# Side-chain replacements in a nanobody modelled against a HEAT repeat protein

The target is a HEAT repeat protein from Paenibacillaceae, possibly a single domain of it: MSGTADLDFELKMCGKKVYVTYFELWDKPGFNDRPVREQMRQTGKDEGGIRMCIQAARRIAESGLQREALKVIANSPRVDPAARDKARVLLRS

The starting binder is a nanobody (VHH): EVQLVESGGGLVQAGGSLRLSCVASGIDLNLHTMAWYRQPPGNERDWVATIFRAYIDYADSVKGRFTVSRDNAKNTLYLQMNSLEPEDTATYYCWDLKNNIWGQGTLVTVSS

A model of the two together, with the target as the first chain:
């Protein structure tokens, strides 16, 4: 199993745009997710949806697939072009 | 040393406009996701807007009234606030997501 199917599932659970927007925070041990949750809440997501997104992002990190997630997002034609641009910038660092 | 310094807050009448500045040192704003947050008196910090290069997103409550921009030559992030209402009264903070660094804040008071 390459992990691509599981990664596609997790990115759907979190949302590709949301995942890349907060990418730098998913990777940090002891990450305080409160500012991210406040942004998500302001866009109309309920607590369940927010929790599911954060858990999906954590599963991607636990699987070591963070850079693969960026590659998927960078090549996703339905993702906002500016979000794809952020994914490409992150891949170059 | 990364530092963020907000300025431009003050007292303004409802319907008025203000422009806030966040001067950054120690980072390249073009490579960092930056955000504006605000803390109304006695409340928790609320998200206002996020910017990374051409990516800009706003809270629904400010969309159409507030505009984020930046000046790379001055390494400064701006928040243009138009059509201000009393509920916009808050201390406004800029945030560098990558370093998890906040500025000291600048107080905006909107009177009736």
């Amino acid at each position: 199993m390459s992990g691509t199917a599981d990664l596609d599932f997790e990115l759907k659970m979190c949302g590709k745009k949301v995942y890349v927007t907060y990418f730098e925070l998913w990777d940090k041990p002891g990450f305080n997710d409160r500012p991210v949750r406040e942004q998500m809440r302001q866009t109309g997501k309920d607590e369940g949806g927010i929790r599911m997104c954060i858990q999906a992002a954590r599963r991607i990190a636990e699987s070591g697939l963070q850079r693969e997630a960026l590659k998927v997002i960078a090549n996703s034609p339905r993702v906002d072009p500016a979000a794809r641009d952020k994914a490409r910038v992150l891949l170059r660092s | 040393e990364v530092q963020l310094v907000e300025s431009g807050g003050g007292l303004v009448q409802a319907g008025g406009s203000l422009r806030l500045s966040c001067v950054a040192s120690g980072i390249d704003l073009n490579l960092h996701t930056m955000a504006w947050y605000r803390q109304p008196p006695g409340n928790e910090r609320d998200w206002v807007a996020t910017i990374f290069r051409a990516y800009i997103d706003y809270a629904d409550s400010v969309k159409g009234r507030f505009t984020v921009s930046r000046d790379n030559a001055k390494n400064t992030l701006y928040l243009q606030m138009n059509s201000l209402e009393p509920e916009d009264t808050a201390t406004y903070y800029c945030w560098d997501l990558k370093n998890n660094i906040w500025g000291q804040g600048t107080l905006v008071t909107v009177s009736s």

The site is largely helical and includes target residues Lys17 to Leu25, Glu38 to Thr43 and Ala82 to Val89. Numbering is sequential along each chain and follows no antibody scheme. All structures and binding outcomes here are computed, not measured. Each variant is compared with the parent sequence, meaning the best design up to that point.

## F52Q

Phe52, in the binder's CDR2, rests against target Lys86 and Val89. When F52Q is introduced, predicted binding declines sharply, and no reliable pose emerges. Glutamine probably cannot reproduce the ring's nonpolar contact with valine and the lysine's hydrocarbon stem.

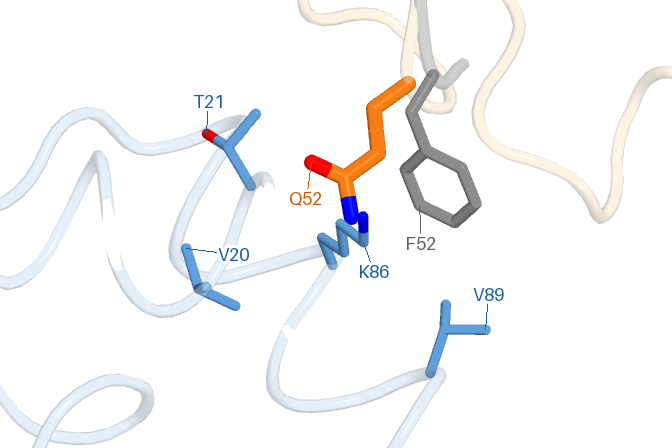
F52Q, overlaid on the parent pose near target Lys86 and Val89, with the old side chain gray, the new one orange and target residues blue. Each close-up shows one of several predicted models, with close polar atoms joined by dashes; the description keeps to bonds found in a majority of the models.

## L31H, T33K and A59V

In CDR1, Leu31 grazes target Val89 and Thr33 hydrogen-bonds to target Lys86, while CDR2's Ala59 brushes target Gln42. These replacements appear to leave predicted affinity far lower. The complex cannot be placed with confidence. Repulsion between the new Lys33 and target Lys86 is plausible, but its effect is not isolated.

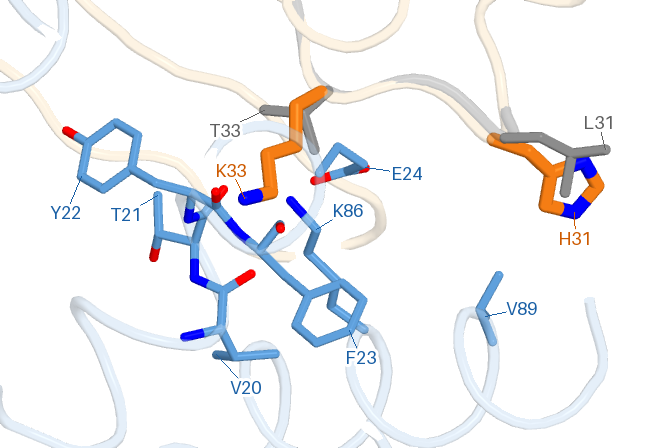
T33K and L31H, overlaid on the parent pose near target Glu24, Lys86 and Val89.

## W95L, L97T and N99Y

In CDR3, Trp95 contacts target Leu25 and Pro35, Leu97 meets target Tyr22, Glu24 and Leu25, and Asn99 skims target Lys28. The variant is expected to bind much less tightly and has no dependable pose. Shrinking two nonpolar side chains together may leave the patch around target Leu25 poorly covered.

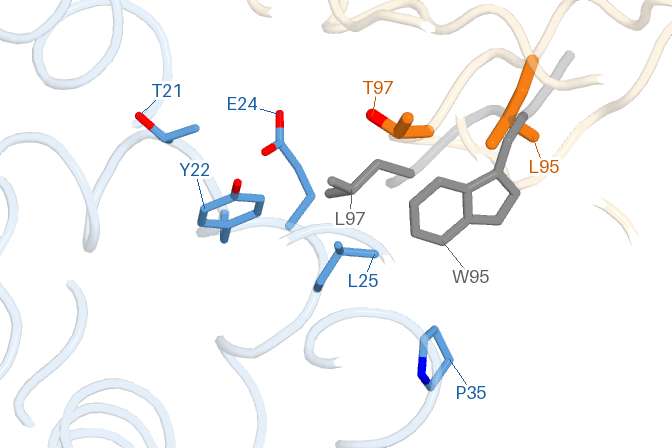
L97T and W95L beside target Tyr22, Leu25 and Pro35.

## R53H and W95T

CDR2's Arg53 forms a salt bridge with target Asp85 and touches target Val89, while Trp95 covers target Leu25 and Pro35. Modelled affinity worsens greatly, and the binding mode becomes uncertain. Histidine, shorter and mostly neutral, is unlikely to keep the salt bridge, although either replacement could be responsible.

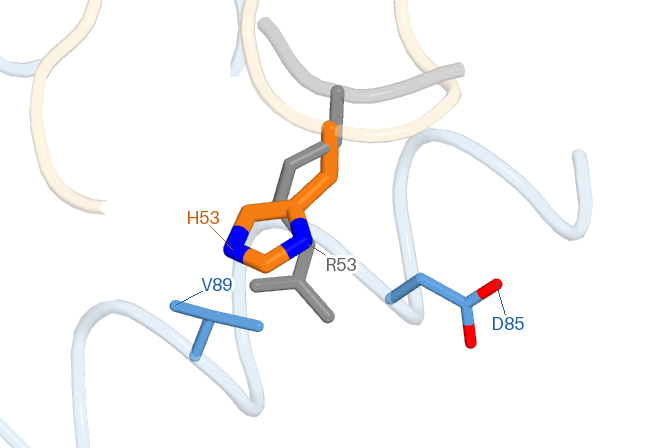
R53H beside target Asp85 and Val89.

## Y55L

CDR2's Tyr55 lies against target Lys17, Thr21 and Ala82 and hydrogen-bonds to Thr21. The predicted consequence of Y55L is a large gain in binding, and the variant becomes the parent sequence. Leucine gives up Lys17 and the hydrogen bond, keeps Thr21 and Ala82, and adds target Ala83 and Lys86. A compact aliphatic side chain seems to fit between these helices better than a ring.

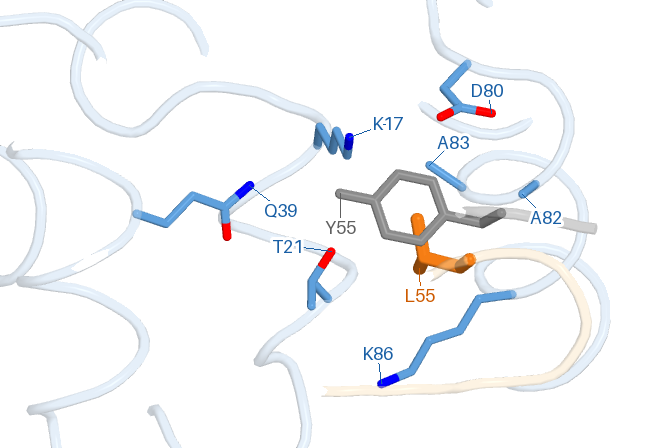
Y55L among target Lys17, Thr21, Ala82, Ala83 and Lys86.

## D57Y, Y58D and L97M

In CDR2, Asp57 hydrogen-bonds to target Gln39 and Tyr58 has no persistent partner, while CDR3's Leu97 touches target Tyr22 and Leu25. The replacements push predicted binding upward, and all three are carried forward. Tyr57 spreads over target Lys17, Thr21, Gln39 and Thr43, hydrogen-bonding to Thr21. Met97 adds target Glu24, and Asp58 stays out of contact. Binder Asp60 also gains a backbone hydrogen bond with target Gln42. The broader packing may explain the gain, though no single replacement can be credited.

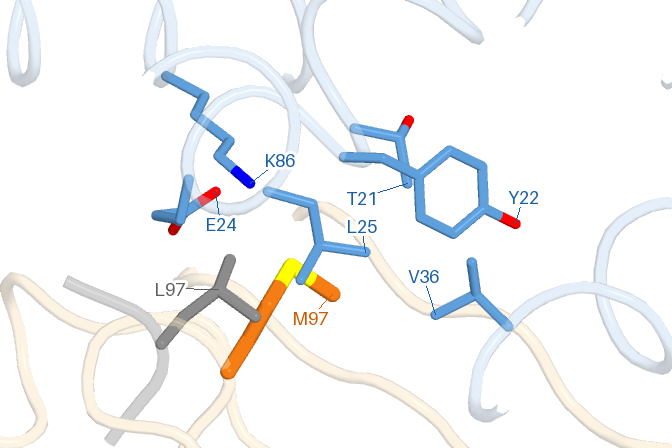
L97M beside target Tyr22, Glu24 and Leu25.

## A54S, Y57D and D58Y

CDR2's Ala54 lightly touches target Ala82, Tyr57 spans target Lys17, Thr21, Gln39 and Thr43, and Asp58 has no lasting contact. When A54S accompanies the two reversions, computed binding declines. Ser54 still only grazes Ala82, and Asp57 keeps just a hydrogen bond to Gln39. Lost packing at position 57 may contribute, but the serine confounds the comparison.

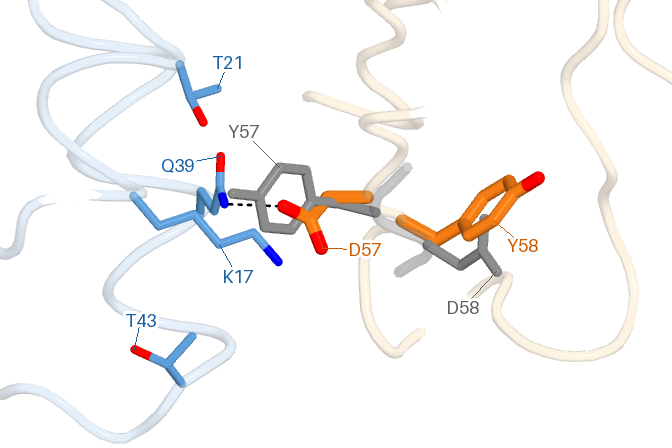
Y57D and D58Y, with target Lys17, Thr21, Gln39 and Thr43.

## L55F, W95F and M97W

Binder Leu55 sits against target Thr21, Ala82 and Ala83, Trp95 against target Pro35 and Val36, and Met97 against target Tyr22, Glu24 and Leu25. This combination appears to leave modelled affinity much lower, with no credible pose. Bulkier rings at positions 55 and 97 may crowd the interface.

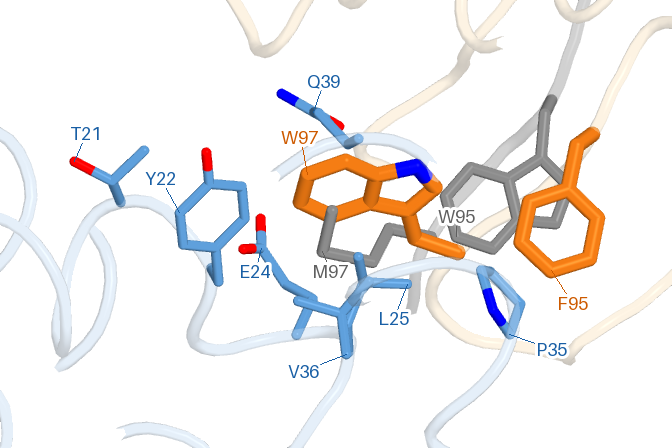
M97W and W95F near target Tyr22, Leu25, Pro35 and Val36.

## L31I, L55I and Y57F

Binder Leu31 brushes target Val89, while Leu55 and Tyr57 both contact target Thr21, the tyrosine also through a hydrogen bond. The variant is predicted to bind less tightly. The pose shifts: Ile55 and Phe57 both leave Thr21 and meet target Ala82 and Lys86, Ile31 has no stable contact, and binder Arg53 loses its salt bridge to target Asp85. Even conservative replacements can evidently move the whole binder.

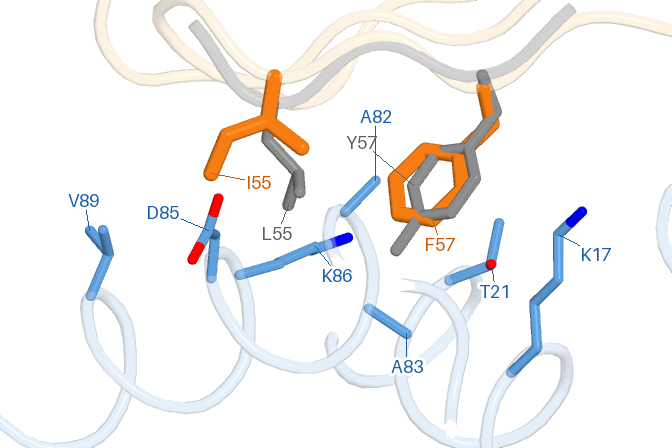
Y57F and L55I, with the parent overlaid on the new pose, near target Thr21, Ala82 and Lys86.

## A54I, L55W and Y57K

Binder Ala54 and Leu55 adjoin target Ala82, and Tyr57 reaches from target Lys17 to Thr43. Computed affinity worsens considerably. Ile54 finds no steady partner, Trp55 keeps target Thr21 and Ala82 but loses Ala83, and Lys57 only skims Thr43. Tryptophan may be too large, and the new lysine may be disfavored near target Lys17.

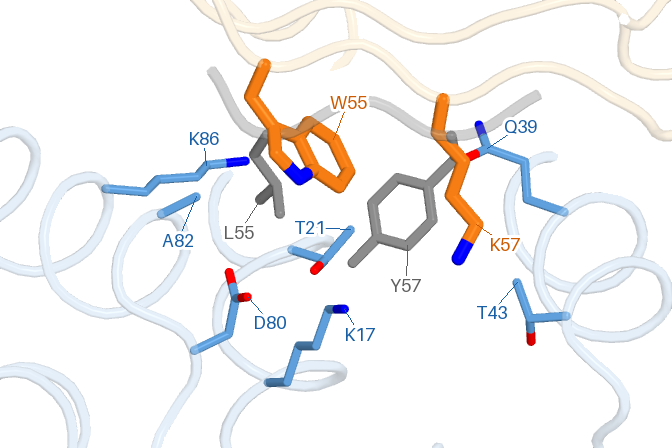
L55W and Y57K near target Lys17, Thr21, Thr43 and Ala82.

## A54G

Binder Ala54 makes only marginal contact with target Ala82. The predicted consequence of A54G is a loss of binding. Glycine keeps that marginal contact, while binder Asp60 loses its backbone hydrogen bond to target Gln42. Local contacts explain little, but glycine may loosen CDR2.

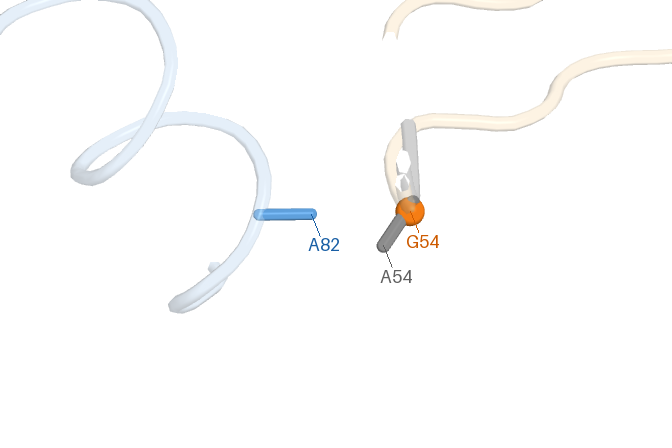
A54G beside target Ala82.

## L55F

Binder Leu55 nestles against target Thr21, Ala82 and Ala83. On its own, L55F drives predicted binding steeply downward. Phenylalanine retains only Ala82, and two hydrogen bonds disappear, from binder Tyr57 to target Thr21 and from binder Asp60 to target Gln42. As with tyrosine and tryptophan, a ring here seems to seat poorly.

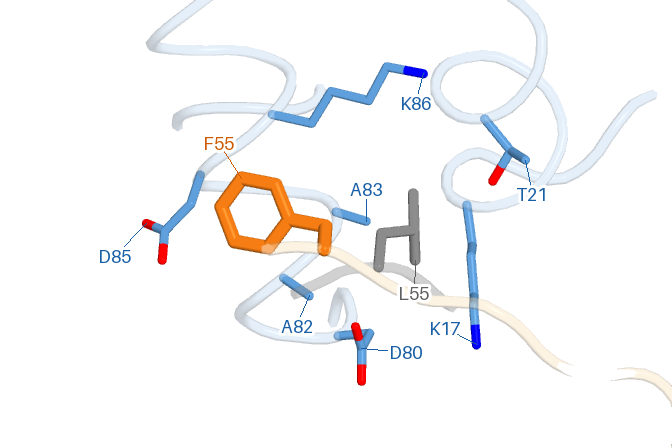
L55F among target Thr21, Ala82, Ala83 and Lys86.

## F52Y

Binder Phe52 lies on target Lys86 and Val89. When F52Y adds a hydroxyl to the ring, modelled binding declines drastically, and no trustworthy pose remains. The site may lack room or a partner for that polar group.

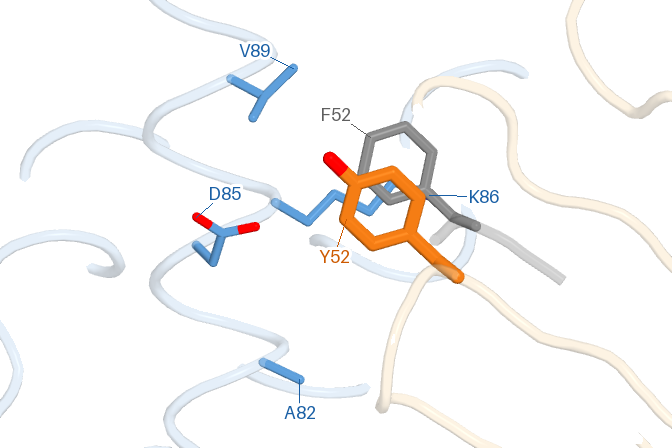
F52Y near target Asp85, Lys86 and Val89.

## L31G

Binder Leu31 only grazes target Val89. L31G appears to leave predicted affinity far lower. Gly31 has no steady contact, and binder Tyr57 loses its hydrogen bond to target Thr21. So slight a contact hardly explains the drop, and leucine may instead support the shape of CDR1.

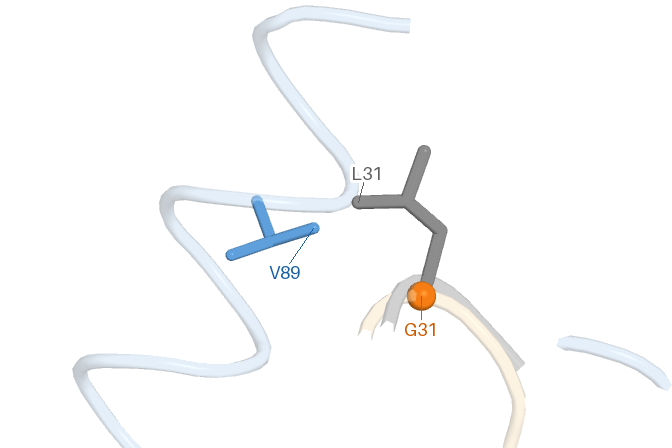
L31G near target Val89.

## Y57T and W95M

Binder Tyr57 covers target Lys17, Thr21, Gln39 and Thr43, and Trp95 rests on target Pro35 and Val36. The variant is expected to bind more tightly and becomes the parent sequence. Thr57 only brushes target Thr21, Tyr22 and Thr43, and Met95 has no persistent contact. Elsewhere, binder Thr33 gains packing against target Glu24 and binder Trp47 against Thr43, while binder Tyr37 moves its hydrogen bond from Pro35 to Gln39. Removing bulk may let the binder settle differently, although the two effects cannot be separated.

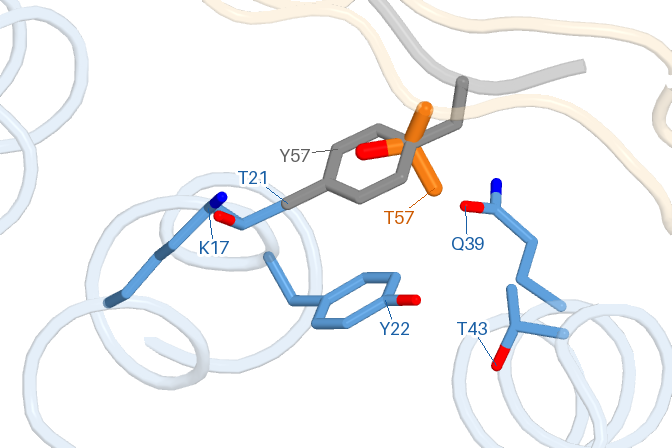
Y57T near target Thr21, Tyr22, Gln39 and Thr43.

## T33S, F52W and L55I

Binder Thr33 hydrogen-bonds to target Glu24 and Lys86 and also packs against Glu24. Phe52 meets target Lys86 and Val89, and Leu55 touches target Thr21, Ala82, Ala83 and Lys86. Computed affinity worsens markedly. Ser33 keeps both hydrogen bonds but loses the packing, Trp52 keeps the same partners, and Ile55 merely skims Ala82. Poorer packing at positions 33 and 55 is a likely cause, though neither replacement is isolated.

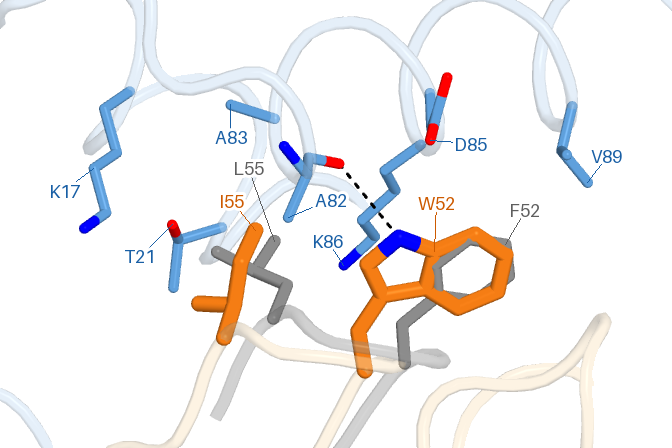
F52W and L55I near target Thr21, Ala82, Lys86 and Val89.

## T33Q and T50V

Binder Thr33 bridges target Glu24 and Lys86, and CDR2's Thr50 lightly touches target Gln39. The predicted consequence is a large loss of binding. Gln33 still hydrogen-bonds to Lys86 but trades its bond with Glu24 for one to the backbone of target Thr21, while Val50 still grazes Gln39. Binder Met97 also loses Glu24. The longer glutamine may disturb this polar cluster, but valine's share is unknown.

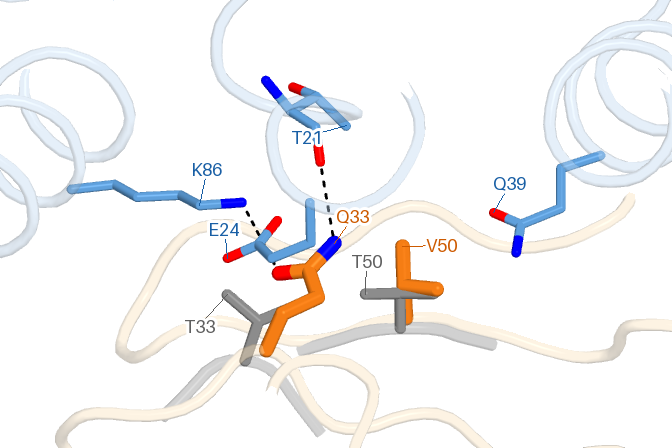
T33Q and T50V with target Thr21, Glu24, Gln39 and Lys86.

## The final design and what the target favors

The best design is the Y57T and W95M variant, which differs from the start by Y55L, D57T, Y58D, W95M and L97M: EVQLVESGGGLVQAGGSLRLSCVASGIDLNLHTMAWYRQPPGNERDWVATIFRALITDADSVKGRFTVSRDNAKNTLYLQMNSLEPEDTATYYCMDMKNNIWGQGTLVTVSS

Its modelled interface is confident, and its predicted binding is far better than that of the starting nanobody.

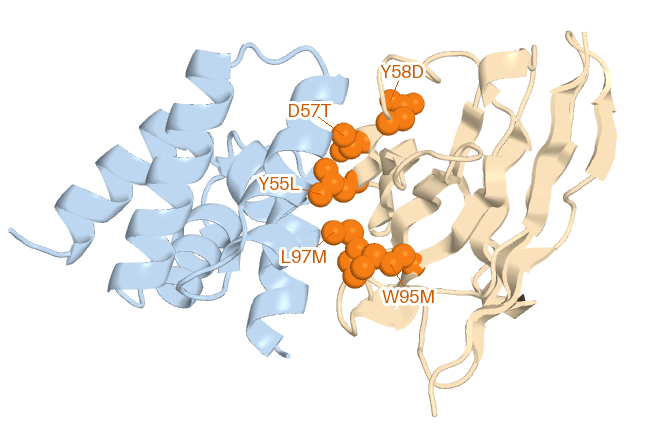
The final complex, with the target pale blue, the binder pale orange and side chains that differ from the start as orange spheres.

The predictions most clearly favor two nonpolar CDR2 side chains: leucine at position 55, against target Thr21, Ala82, Ala83 and Lys86, and phenylalanine at position 52, against target Lys86 and Val89. With less direct evidence, they favor a small polar threonine at 33 between target Glu24 and Lys86, arginine at 53 paired with target Asp85, and a flexible methionine at 97 on target Glu24 and Leu25. Binder Tyr37, Trp47 and Asp60, none of them varied, engage the target from Gln39 to Gly44.

Positions 57 and 95 need no aromatic ring, at least when threonine and methionine are introduced together. The predictions argue against rings at 55, and probably isoleucine too, against glutamine or tyrosine at 52, and against glycine at 31 or 54, even though those two positions scarcely reach the target.